Biochemist: This site on a Pontibacter response regulator mixes greasy and aromatic side chains with acidic ones. How can a minibinder bury the nonpolar surface without stranding those charges away from water?

The target sequence is: MRIAIFENEYDAAVRTPFQAVNIIYFNNSLSVENFPSSQAFGKFYKINQYDKVFIDIDLSKNSEMDGFDVAREILKLGYPETRIIILTGHLGIQAKIVEKGLPKLKVVTKPIFLDDLRAALQ

The starting binder is: MSLSEEERRELNALLMEIVEFAQGEEIKRLFSEEEIERKRRLIGLLPPRAKIYAAKALEAVKRRQEELRRRQ

Structural biologist: Every structure and outcome here is computed, with effects judged from modelled interfaces and nothing measured at the bench.

Biochemist: Take L15N first. What does that leucine touch?

Structural biologist: From the binder's first helix, it rests against the target's Ile24 and Leu114. The mutation is predicted to diminish binding, and no reliable placement emerges. A polar amide probably suits those greasy neighbors poorly.

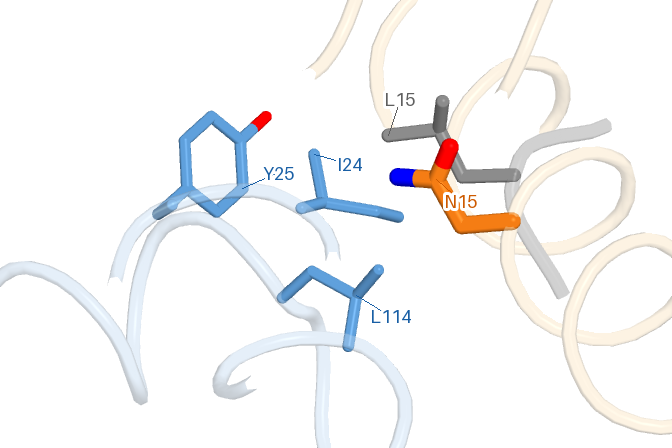
L15N near target Ile24, Tyr25 and Leu114, with the old side chain gray, the new one orange and target residues blue. In every panel, a dashed line is a polar contact in that particular model; a bond that most other predictions lack is treated as absent in the text.

Biochemist: What about Y53R, in the third helix?

Structural biologist: The tyrosine lies against target Ile23 and Ile24. Replacing it is predicted to boost binding, making this the current lead. Arginine contacts target Ile24 and Asn27 and hydrogen-bonds to the Ile24 backbone, which plausibly outweighs binder Pro47 losing touch with target Tyr25.

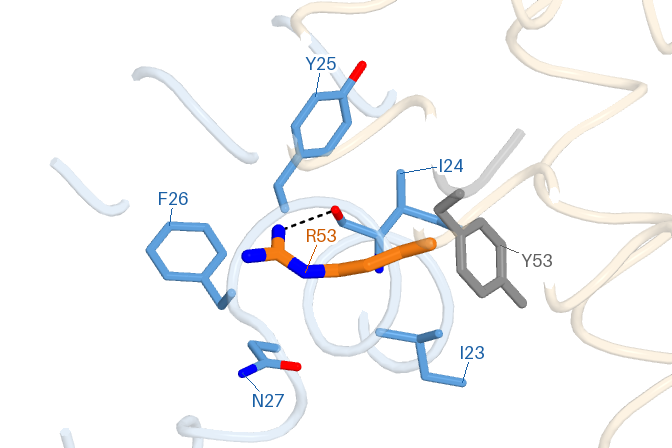
Y53R beside target Ile23, Ile24, Tyr25, Phe26 and Asn27.

Biochemist: And L46F/R53Q on that background?

Structural biologist: Binder Leu46, in a loop, only grazes target Tyr25, while Arg53 makes that backbone bond. The pair is computed to be strongly unfavorable, leaving the complex uncertain. Glutamine may be too short, but the added ring could also be responsible.

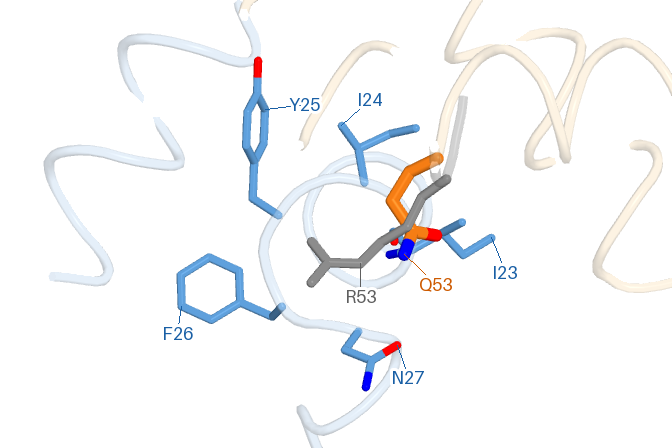
R53Q with target Ile23, Ile24, Tyr25, Phe26 and Asn27.

Biochemist: How does N12V/M16Y fare?

Structural biologist: Binder Asn12 touches target Phe113 and hydrogen-bonds to the Leu114 backbone; binder Met16 covers target Thr16 and Pro17. Together the mutations are predicted to diminish binding sharply, with no dependable docking. Valine cannot make that side-chain bond, though tyrosine's share is unresolved.

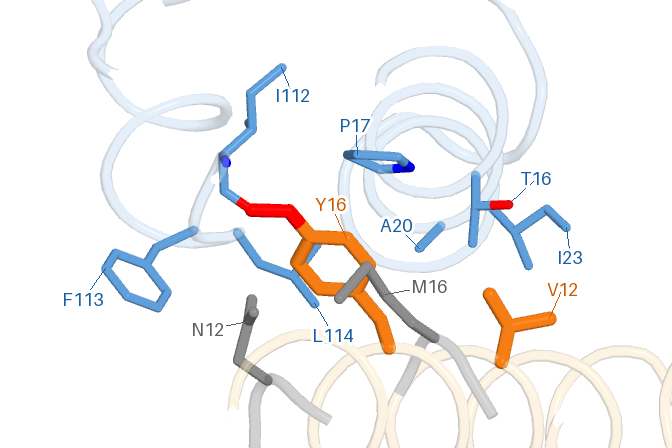
N12V/M16Y near target Thr16, Pro17, Ala20, Ile112, Phe113 and Leu114.

Biochemist: What does R8I/E20Q replace?

Structural biologist: Binder Arg8 leans on target Phe113 and forms salt bridges with Asp115 and Asp116, while binder Glu20 hydrogen-bonds to target Thr16. The change is computed to be highly unfavorable, and the binder finds no convincing position. I suspect the lost salt bridges, although neither mutation is isolated.

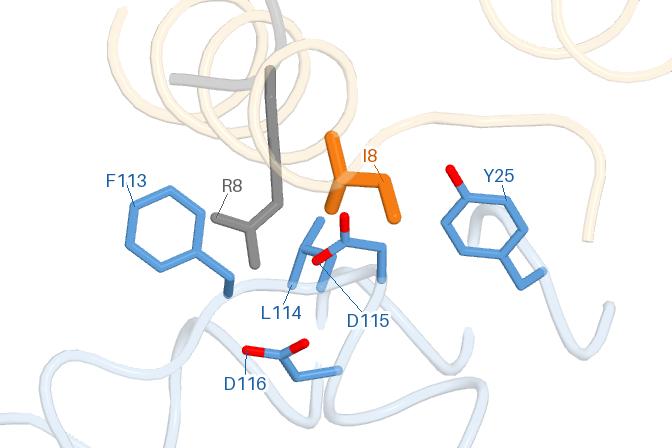
R8I, laid onto the earlier design's pose, near target Phe113, Leu114, Asp115 and Asp116.

Biochemist: Suppose we take A50P.

Structural biologist: Binder Ala50, early in the third helix, meets target Ile24 and Tyr25. Proline is predicted to diminish binding greatly. The model cannot place this variant with confidence, so contacts offer no explanation.

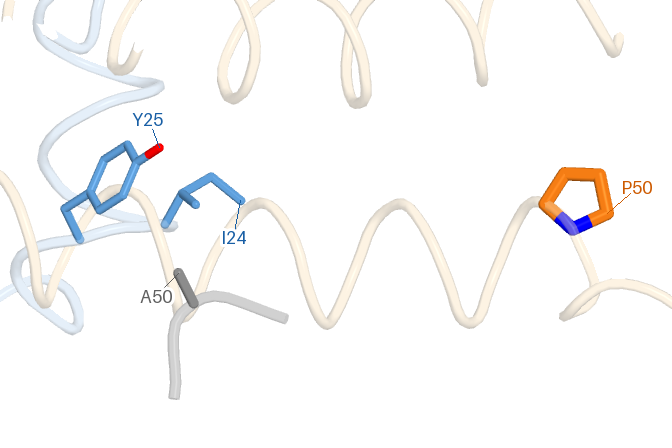
A50P, overlaid on the earlier design's pose, beside target Ile24 and Tyr25.

Biochemist: And A50P/A57L?

Structural biologist: Ala50 starts from the same contacts, and binder Ala57 has no steady partner. This combination is computed to be favorable and becomes the current lead. Proline keeps target Ile24 and Tyr25, and leucine reaches target Ile23, which binder Val19 releases. Only A57L separates this trial from the previous one, so its added nonpolar contact likely makes the difference.

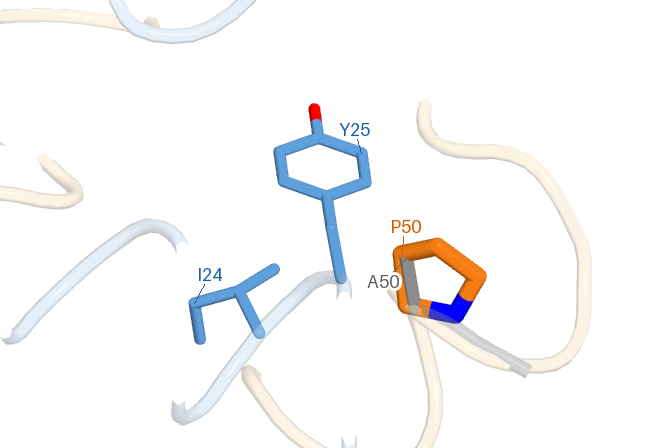
A50P against target Ile24 and Tyr25.

Biochemist: What happens with A13E/M16Q?

Structural biologist: Binder Ala13 makes no consistent contact, and Met16 still covers target Thr16 and Pro17. The pair is predicted to diminish binding severely. Without a trustworthy arrangement, I cannot separate the new charge from the lost methionine.

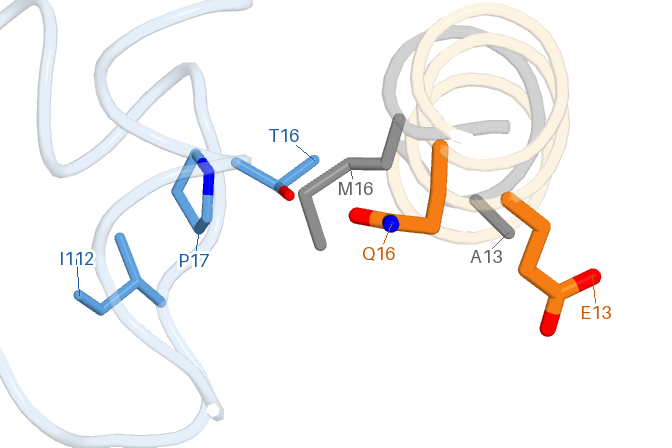
A13E/M16Q, superimposed on the earlier design's pose, near target Thr16, Pro17 and Ile112.

Biochemist: How about R8P/R9M?

Structural biologist: Both binder arginines touch target Phe113, and Arg8 pairs with the two aspartates. Exchanging them is computed to be very unfavorable. Neither replacement holds a steady contact. The salt bridges vanish, and proline may also disturb the helix.

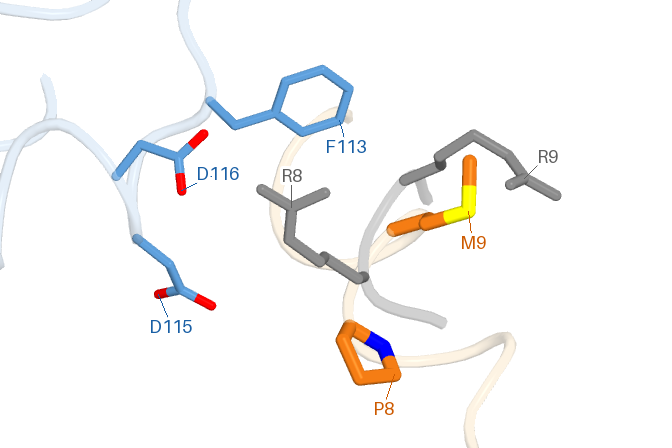
R8P/R9M near target Phe113, Asp115 and Asp116.

Biochemist: And M16Q/I52E?

Structural biologist: Binder Met16 sits against target Thr16 and Pro17, whereas Ile52 has no regular partner on the target. A large unfavorable effect is computed, with no credible pose. Glutamate might upset the binder's own packing, but the mutations cannot be disentangled here.

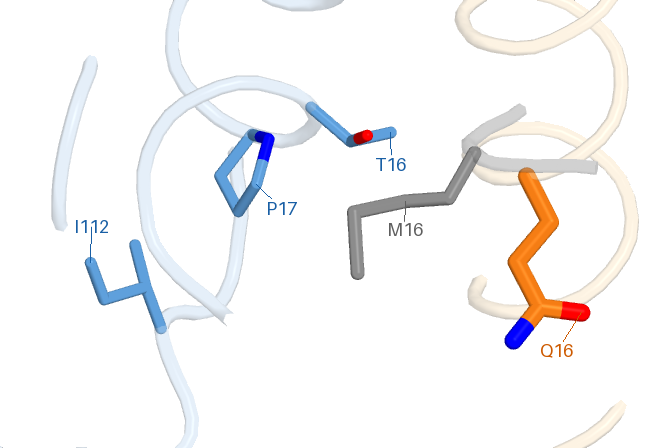
M16Q, laid over the earlier design's pose, near target Thr16, Pro17 and Ile112.

Biochemist: Where does L14I/A55L act?

Structural biologist: In the binder's first and third helices, at residues without steady target contacts. It is predicted to boost binding and is carried forward as the current lead. Neither new side chain engages the target, but binder Met16 now reaches target Leu114. Subtle repositioning of the helices is one possible reason.

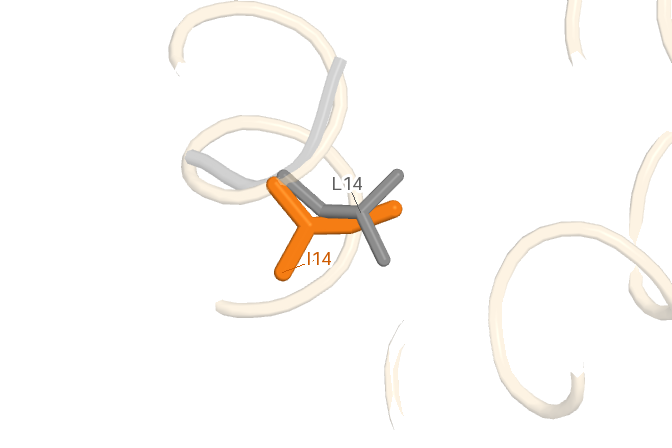
L14I, with no target residue close enough to draw.

Biochemist: What about S4T/A60K?

Structural biologist: Neither binder Ser4, in a loop, nor Ala60, in the third helix, consistently meets the target. Predicted binding is essentially unchanged, so the current lead stays. The replacements make no steady contacts either, presumably explaining the indifference.

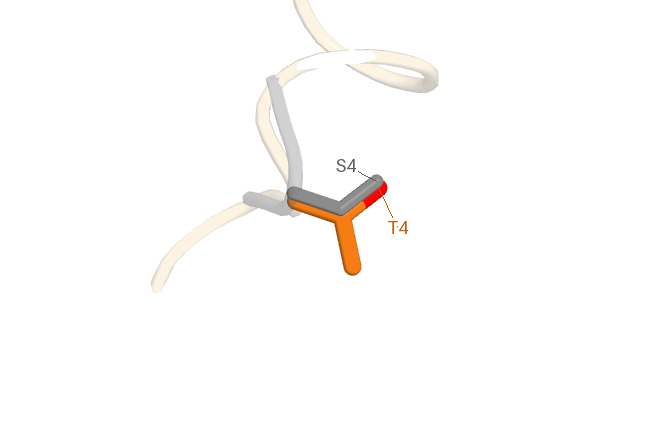
S4T, with no target residue near enough to show.

Biochemist: And M1K/L15N?

Structural biologist: Binder Met1 is free of the target, while Leu15 touches target Ile24 and Leu114. This trial is computed to be unfavorable. Lysine stays free and asparagine keeps both neighbors, but binder Met16 loses target Leu114. As in the first trial, an amide seems a poor substitute for leucine.

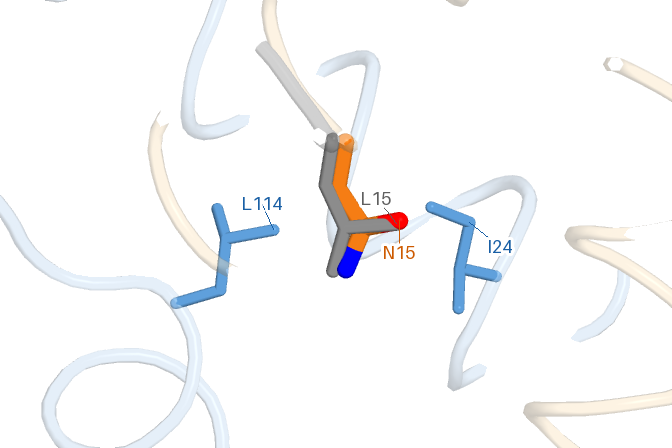
L15N beside target Ile24 and Leu114.

Biochemist: What does M16Q do by itself?

Structural biologist: In the current lead, the methionine spans target Thr16, Pro17 and Leu114. The swap is computed to be about neutral and is not kept. Glutamine retains the first two and trades Leu114 for a hydrogen bond to the target's Ile112 backbone, perhaps an even exchange. That casts suspicion on A13E and I52E, though their background lacked L14I/A55L.

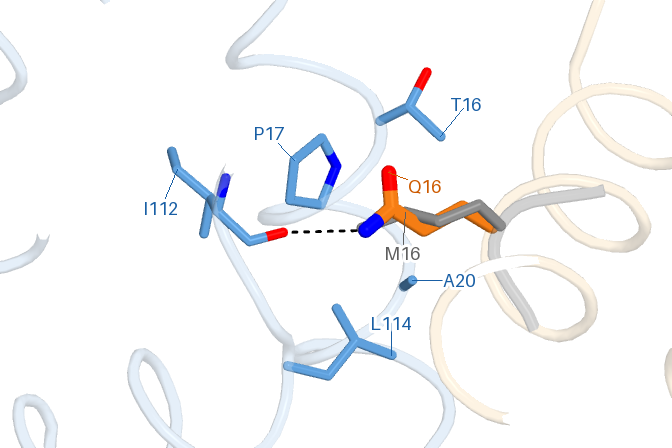
M16Q among target Thr16, Pro17, Ala20, Ile112 and Leu114.

Biochemist: How does R8K/P50D compare?

Structural biologist: Binder Arg8 holds target Phe113 and both aspartates; binder Pro50 touches target Ile24 and Tyr25. The mutations are predicted to diminish binding. Lysine makes no steady contact, and binder Arg9 loses Phe113. The new aspartate keeps Tyr25, drops Ile24 and forms a salt bridge with target Arg118, while binder Leu46 settles against Tyr25. Those gains apparently cannot cover the losses.

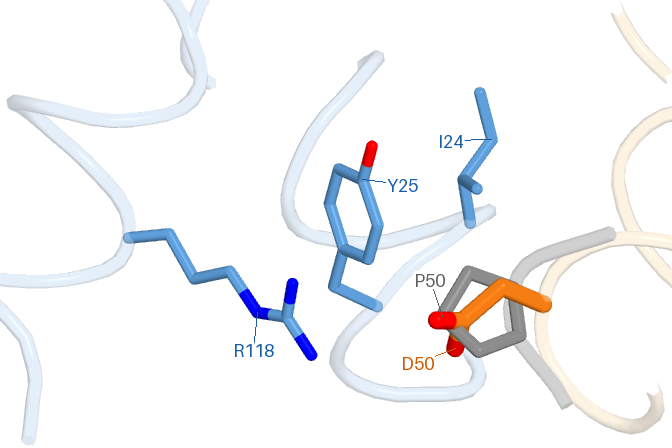
P50D near target Ile24, Tyr25 and Arg118.

Biochemist: And M16F/R53K?

Structural biologist: Binder Met16 touches target Thr16, Pro17 and Leu114; binder Arg53 contacts target Asn27 and bonds to the Ile24 backbone. Computed binding hardly shifts, so the current lead stands. Phenylalanine adds target Ala20, while lysine still touches Ile24 but hydrogen-bonds to Asn27 instead. Binder Asn12 gains a bond to the target's Ile112 backbone, and binder Pro50 loses Ile24. Gains and losses may cancel.

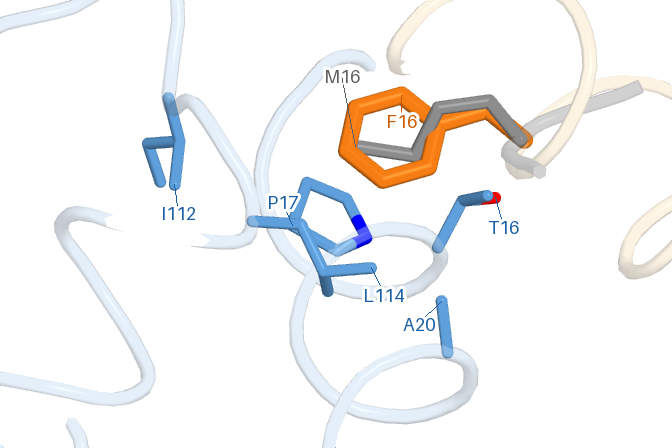
M16F among target Thr16, Pro17, Ala20, Ile112 and Leu114.

Biochemist: Which design comes out best overall?

Structural biologist: The one carrying L14I/A50P/Y53R/A55L/A57L. It has a confidently modelled interface and is predicted to bind far better than the start.

Its sequence is: MSLSEEERRELNAILMEIVEFAQGEEIKRLFSEEEIERKRRLIGLLPPRPKIRALKLLEAVKRRQEELRRRQ

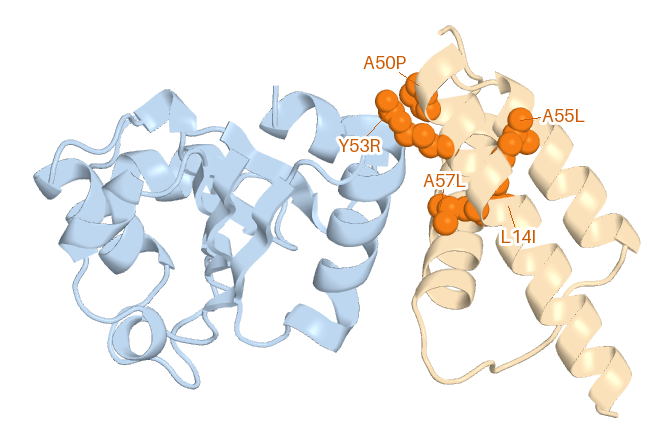
The whole final complex, with the target pale blue, the binder pale orange and side chains differing from the start as orange spheres.

Biochemist: So what does this target want?

Structural biologist: On the binder's first helix, the predictions favor Arg8 facing target Asp115 and Asp116, Arg9 and Asn12 beside target Phe113, and nonpolar Leu15 against target Ile24 and Leu114. Asn12 and Glu20 supply hydrogen bonds, though neither is changed alone. Position 16 is more flexible, accepting methionine, glutamine or phenylalanine in some backgrounds.

On the third helix, they favor a long, basic hydrogen-bond donor at 53 near target Ile24 and Asn27, and leucine at 57 against target Ile23. Binder Ile14 and Leu55 seem to help indirectly as a pair. The predictions argue against asparagine at 15 and proline at 50 without Leu57, and, less certainly, against replacing Arg8 or Asn12 or putting glutamate at 13 or 52.